# Substitutions in a minibinder against a DUF4351 domain-containing protein

The target was a DUF4351 domain-containing protein from Clostridia, possibly a single domain of it.

Target sequence: MIFREVENMLDLEQSAGYRRIFNKGIEKGIEKGIEKGMEKGRRETLRENVLRLLYRKFKKLPAPYVEKIRTLDEYALGMILDNIFEINSLSELEEYL

Starting binder sequence: SVKEELDKLISQMEEILKKGKLTEEDKKELRELLEQAKKILKDNPEAKDFKPFYQKKGIEIHKEVNKQN

Predicted structure:
């Protein structure tokens, strides 16, 4: 009788442990989805800022440069932004593409 | 020193790249190390004289990471 209650408590403990693992899996999935969404948002914002600054600096960007910039990830866009004052020609811009 | 920190980061990244085929964890680590190096260069304007060398290294490593996708 007492052993049955201990076994039921162990079953509940295992079930609670399973729910904790399962809920942690769901939390990991949501975290990953938020991380991916935030990464995409940052890249889009950086791309807009980089393009806006380059247009102000050069007045006109040839379409191939605009298209290449649209494919860049956050790291590459950030490098252009961080060095915007040192980029004074299309040749110098190409080093970042 | 700033130079020594950057050299350590570059060495870490190059050691990971020597593995040949990179796992997704390897790529994530490389991207984090690249961001750390970029932040060090951004935060230390006195690094002007050696900044171009380390930026070129970072861009080359970043392109190598993206080739493996």

All structures and effects described here were predicted by computation, and none was measured in an experiment.

## Binder positions facing the target's D73, Y75 and M79

Trial 1 changed L to K at position 34 of the binder, and the variant was predicted to bind much worse than the starting design. L34, in the binder's second helix, had packed against the target's Y75. With lysine, the binder could not be placed confidently on the target. A flexible, charged side chain was probably a poor replacement for leucine against an aromatic ring.

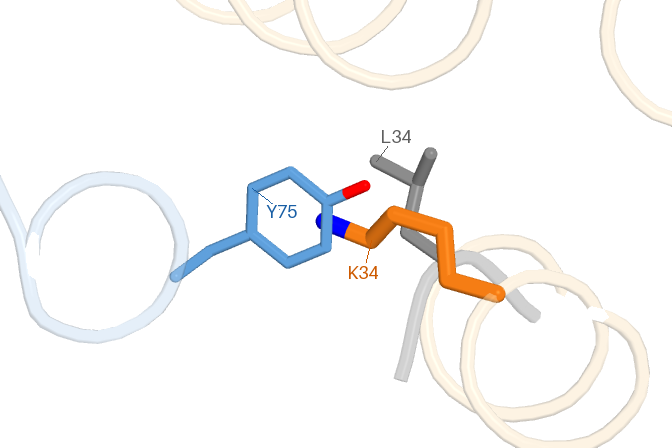
L to K at position 34 beside the target's Y75, with the old side chain in gray, the new one in orange and the target residue in blue. Only one of the repeated predictions is pictured each time, with dashes for its possible hydrogen bonds; the discussion ignores those that don't recur across predictions.

In trial 2, L to F at position 34 was predicted to impair binding severely. Phenylalanine kept the position hydrophobic, but the complex again had no reliable arrangement. Hydrophobicity alone was apparently not enough beside the target's Y75.

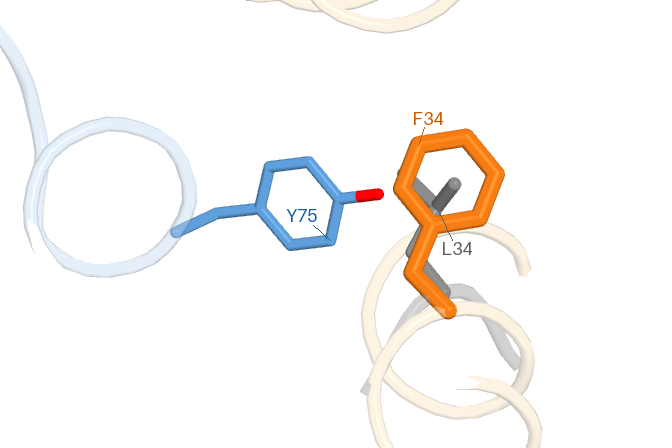
L to F at position 34 near the target's Y75, with the variant overlaid on the earlier pose.

With L to Y at position 34, in trial 3, the modelled interface deteriorated sharply. No dependable pose replaced the one in which leucine met the target's Y75. Like phenylalanine, tyrosine may have been too broad and rigid for the space.

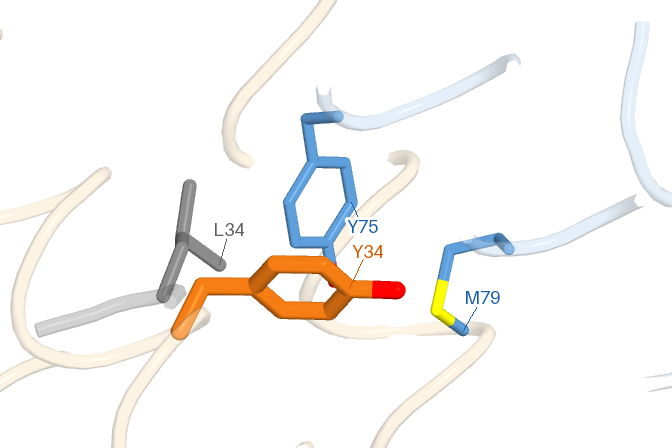
L to Y at position 34, superimposed on the earlier pose with the target's Y75 and M79.

Trial 4 substituted Q to L at position 55, in the third helix, and was predicted to impair binding. The binder's Q55 had lain against the target's M79 and hydrogen-bonded to its N83. Leucine could in principle supply the packing but not the hydrogen bond, which may explain why the variant's placement was uncertain.

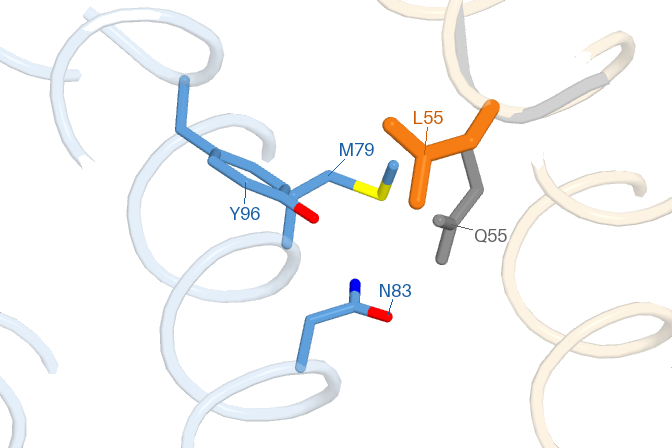
Q to L at position 55, overlaid on the earlier pose with the target's M79, N83 and Y96.

The variant in trial 5, N to L at position 66, was predicted to bind worse. N66, late in the third helix, had only grazed the target's D73, yet the leucine variant had no trustworthy pose. So slight a contact explained little, although a nonpolar group is generally a poor neighbor for a carboxylate.

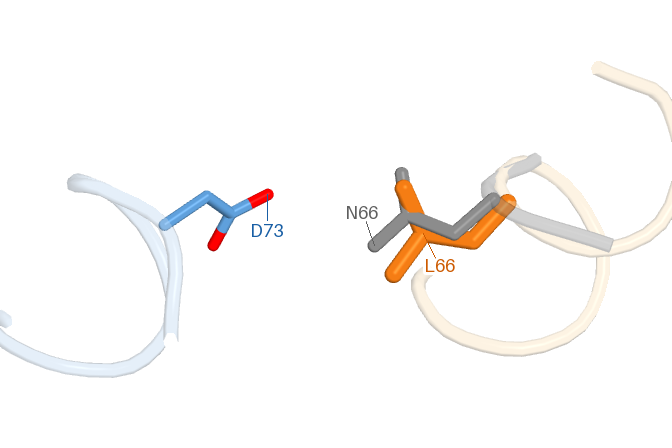
N to L at position 66 near the target's D73.

Trial 6 tested L to V at position 34, which was predicted to impair binding greatly. The model could not settle on a pose. Valine is shorter than leucine and less favorable in a helix, so it may have fallen short of the target's Y75 or unsettled the binder. Together with the aromatic variants, this suggested a need for leucine's particular size and shape.

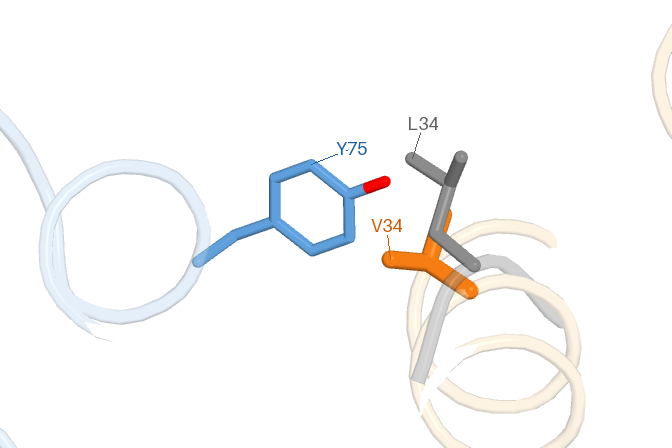
V in place of L at position 34, superimposed on the earlier pose beside the target's Y75.

Trial 7 combined L to R at position 34, Q to L at position 55 and G to V at position 58, and the modelled interface deteriorated. The original leucine and glutamine had contacted the target's Y75, M79 and N83, while the glycine had only brushed Y75. The variant could not be positioned with confidence. Leucine at position 55 had already been unfavorable alone, but the individual effects here could not be separated.

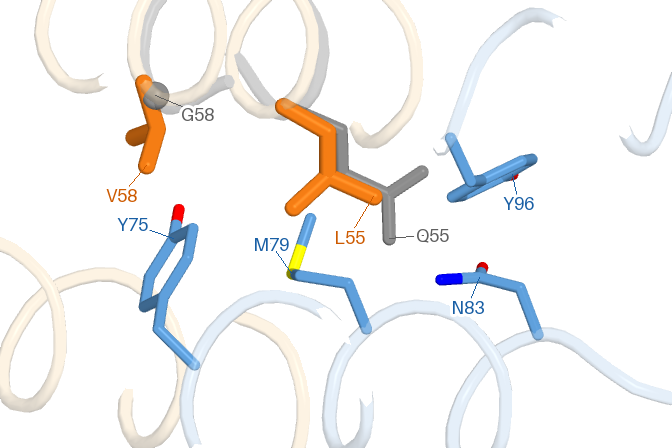
Q to L at position 55 and G to V at position 58, overlaid on the earlier pose with the target's Y75, M79, N83 and Y96.

In trial 8, H to Y at position 62 was predicted to impair binding. H62, in the third helix, had hydrogen-bonded to the target's D73 and packed against both D73 and Y75. Tyrosine left the pose in doubt, perhaps because its longer side chain could not donate a hydrogen bond from the same place. The starting sequence remained the working design.

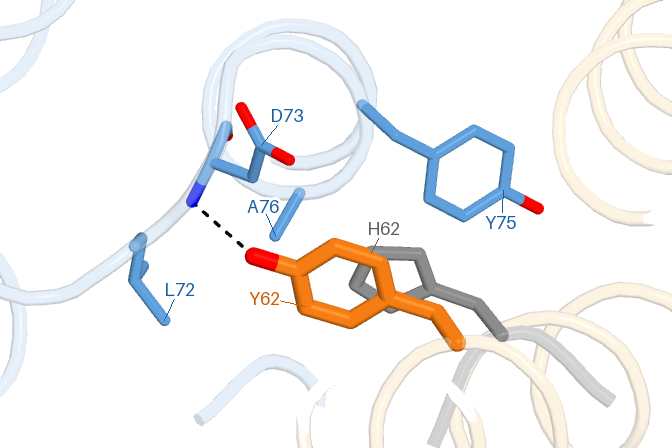
H to Y at position 62 among the target's L72, D73, Y75 and A76.

## The third helix and its neighbors

Trial 9 changed I to R at position 59, and the variant was predicted to bind better. The binder's I59 had packed against the target's M79 and Y96. Arginine kept that packing and added a salt bridge to the target's E95 and a hydrogen bond to the E95 backbone. Its hydrocarbon stem apparently did the work of isoleucine while its charged tip reached the acidic end of the target. R59 was carried into the working design.

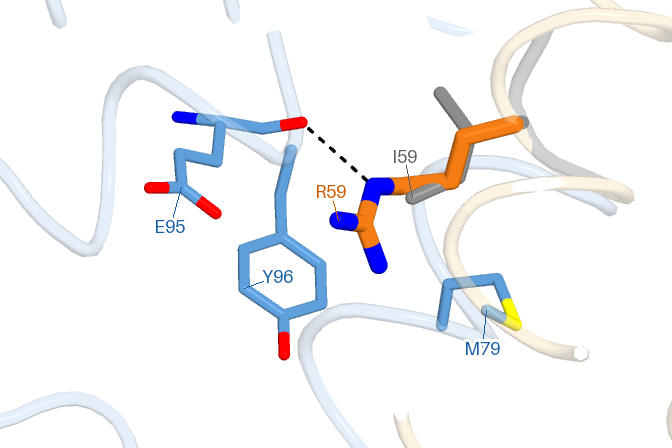
I to R at position 59 with the target's M79, E95 and Y96.

The modelled interface improved with H to N at position 62 in trial 10. Asparagine preserved the hydrogen bond to the target's D73 and the packing on Y75, but no longer packed against D73. Elsewhere, the binder's N66 gained a hydrogen bond to D73, and its R59 came to rest against the target's E95. The smaller side chain may have let the helix settle closer to the target. N62 joined R59 in the working design.

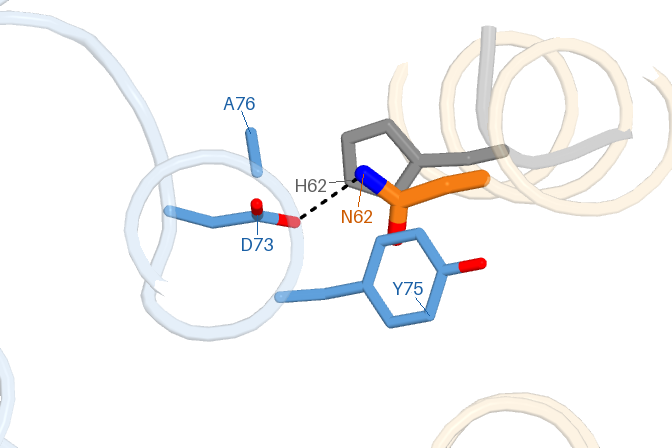
H to N at position 62 with the target's D73, Y75 and A76.

In trial 11, Q to M at position 55 gave a variant predicted to bind much worse than the working design. Methionine packed against the target's M79, N83 and Y96, but could not keep glutamine's hydrogen bond to N83. The binder's K51 bonded to N83 instead, evidently without making up the loss. As with leucine, the result suggested that position 55 needed a polar tip as well as packing.

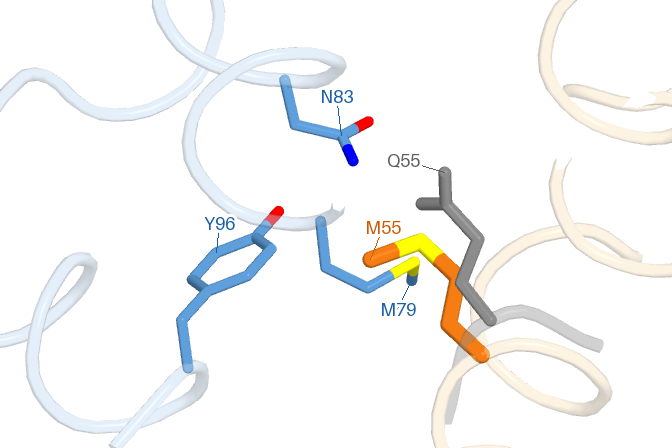
Q to M at position 55 with the target's M79, N83 and Y96.

## The second helix and the patch around the target's D82

Trial 12, K to N at position 28, left predicted binding essentially unchanged. K28, in the second helix, had made only marginal contact with the target's E35. Asparagine made no consistent contact, and the pose shifted. The position seemed to contribute little in this design, and the substitution was not kept.

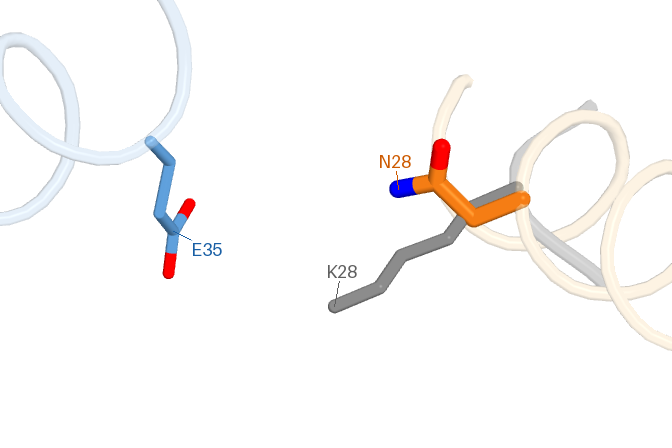
K to N at position 28 near the target's E35.

Trial 13 introduced K to R at position 38, K to N at position 42 and Q to I at position 55, which together were predicted to impair binding severely. The binder's K38 had packed against the target's Y75 and M79, K42 had formed a salt bridge with D82, and Q55 had hydrogen-bonded to N83. No credible pose emerged. Removing both the charge at position 42 and the polar tip at position 55 was a plausible cause, but the trial isolated neither.

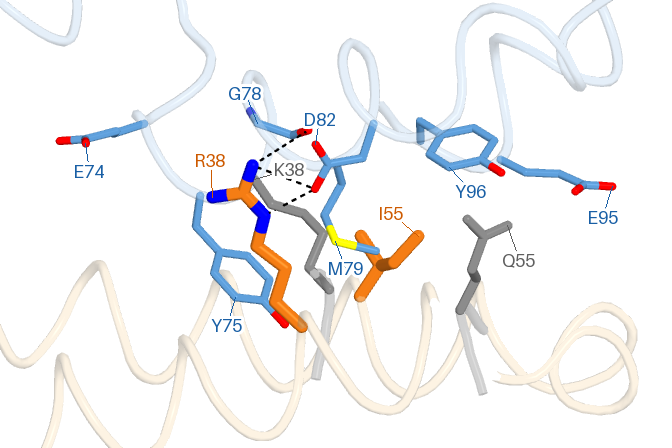
K to R at position 38 and Q to I at position 55, with target residues including Y75, M79, D82 and Y96.

Trial 14 made the substitutions E to L at position 35, K to R at position 38 and Q to K at position 55, and the variant was predicted to bind better. The binder's E35 had scarcely reached the target's Y75, whereas L35 packed against E74 and Y75. R38 kept the lysine's packing on Y75 and M79, extended it to G78 and D82, and formed a salt bridge with D82. K55 retained glutamine's contacts with M79 and N83, adding a hydrogen bond to the target's Y96 and a salt bridge to its E86.

Other contacts adjusted as well. The binder's K42 gave up its salt bridge with D82, and its K28 formed one with the target's E35. R59 stopped packing on the target's Y96 and hydrogen-bonded to the backbone of L97. A better charge match to this acidic surface and fuller packing around Y75 probably both helped, though no single substitution could be credited. All three entered the working design.

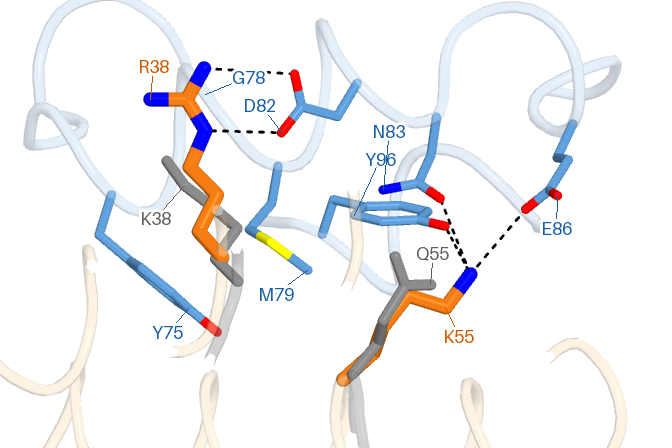
K to R at position 38 and Q to K at position 55, with target residues including Y75, M79, D82, N83, E86 and Y96.

## Positions around the target's D73 and Y75

In trial 15, N to R at position 62 was predicted to impair binding. In place of asparagine's hydrogen bond, arginine formed a salt bridge with the target's D73, and it packed against D73, Y75 and A76. However, the binder's R38 lost its packing on the target's D82. Since histidine and tyrosine had also fared less well, the site seemed to favor a compact side chain, even over a complementary charge.

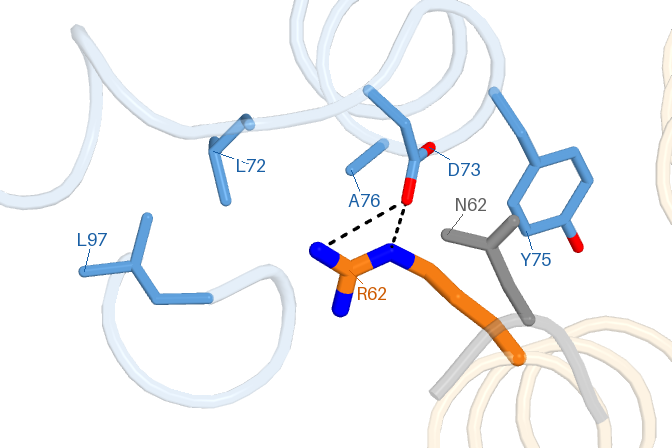
N to R at position 62 with the target's L72, D73, Y75, A76 and L97.

The modelled interface deteriorated greatly in trial 16, with N to Y at position 66. Asparagine's hydrogen bond to the target's D73 disappeared, and tyrosine found no lasting contact. The pose shifted, and the binder's R59 lost its bond to the backbone of the target's L97. Read alongside the leucine variant, this pointed to a preference for a small polar residue here.

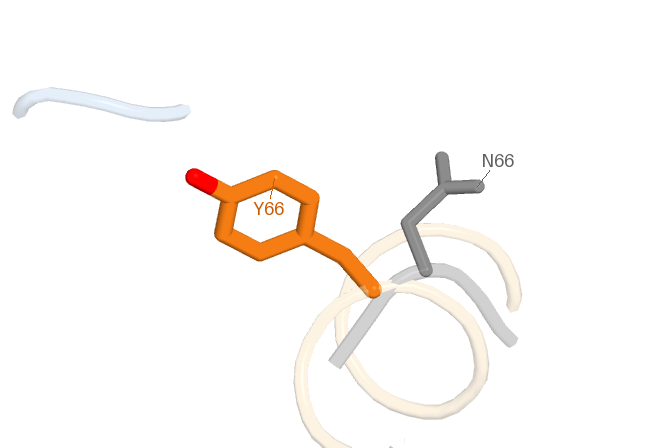
N to Y at position 66, with the old binder overlaid on the new pose and no target residue close enough to draw.

Trial 17 combined R to Q at position 38, L to M at position 41 and K to H at position 51, giving a variant predicted to bind worse. Q38 still packed against the target's Y75, G78 and M79 and hydrogen-bonded to the Y75 backbone, but lacked arginine's salt bridge with D82. The binder's K42 took over that bridge. M41, like the leucine before it, only skimmed the target's M79, and H51 lost lysine's faint contact with N83.

The binder's K55 gained packing on the target's N83 but lost its hydrogen bond to Y96, and R59 lost its bond to the L97 backbone. The missing charge at position 38 may have mattered, although it was not tested alone.

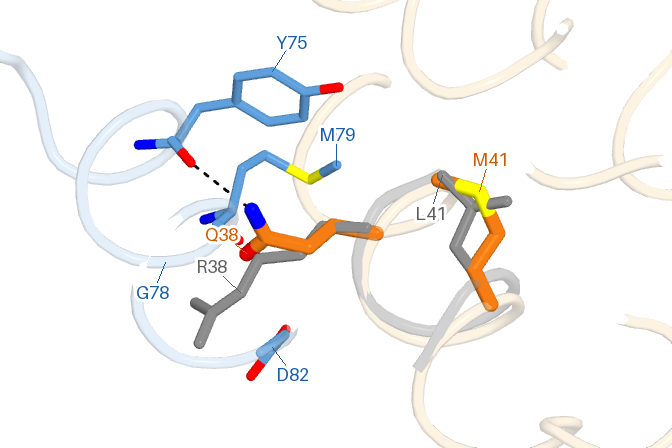
R to Q at position 38 and L to M at position 41, with the target's Y75, G78, M79 and D82.

Trial 18 repeated L to F at position 34 in the current working design, and the variant was predicted to bind far worse. Exchanging the leucine that packed on the target's Y75 again left the pose unresolved. The contacts gained since trial 2 had apparently not made room for a ring here.

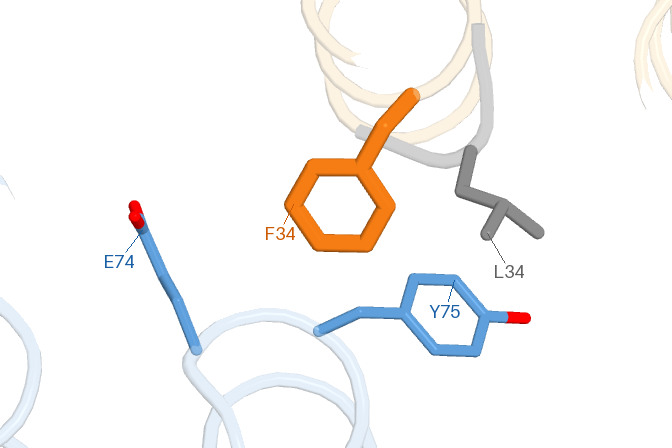
L to F at position 34, overlaid on the earlier pose with the target's E74 and Y75.

In trial 19, L to F at position 35 was predicted to impair binding markedly. Phenylalanine packed against the target's E74 and Y75, as leucine had. The binder's K55 and R59 gained packing on the target's N83 and Y96, respectively, but lost their hydrogen bonds to Y96 and the L97 backbone. The larger ring may have displaced the binder slightly, although the contacts did not fully explain so large an effect.

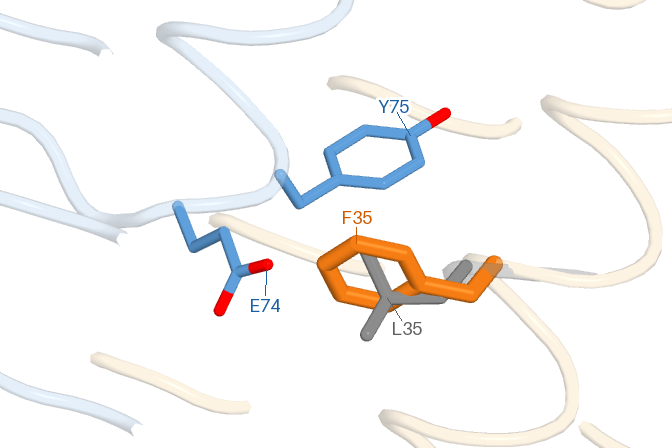
L to F at position 35 with the target's E74 and Y75.

## The overall interface

The best design was the one from trial 14, which carried E to L at position 35, K to R at position 38, Q to K at position 55, I to R at position 59 and H to N at position 62. It was predicted to bind much better than the starting design, and its interface was modelled with confidence.

Final binder sequence: SVKEELDKLISQMEEILKKGKLTEEDKKELRELLLQARKILKDNPEAKDFKPFYKKKGREINKEVNKQN

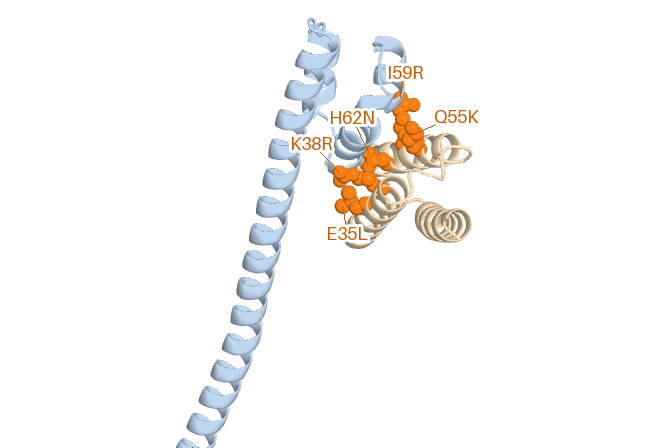
The whole final complex, with the target in pale blue, the binder in pale orange and the side chains that differ from the start as orange spheres.

The predictions favored leucines at binder positions 34 and 35, packed against the target's Y75. Around the target's M79 and its acidic neighbors, they favored long, positively charged side chains. The binder's R38 and K55 lay against M79 while pairing with D82 and E86, respectively, and K55 also hydrogen-bonded to N83 and Y96. R59 engaged the target's E95 and the L97 backbone. The evidence for R38 and K55 came from combined substitutions, whereas R59 was tested alone. At the target's D73, the predictions favored small hydrogen-bond donors, the binder's N62 and N66. The binder's K28, K42 and K63 added contacts with the target's E35, D82 and L97 backbone, respectively.

The predictions argued against every replacement tried for L34, a phenylalanine at position 35, a purely nonpolar side chain at position 55, and larger residues at positions 62 and 66. Added packing or a new salt bridge did not ensure better predicted binding when contacts elsewhere were lost.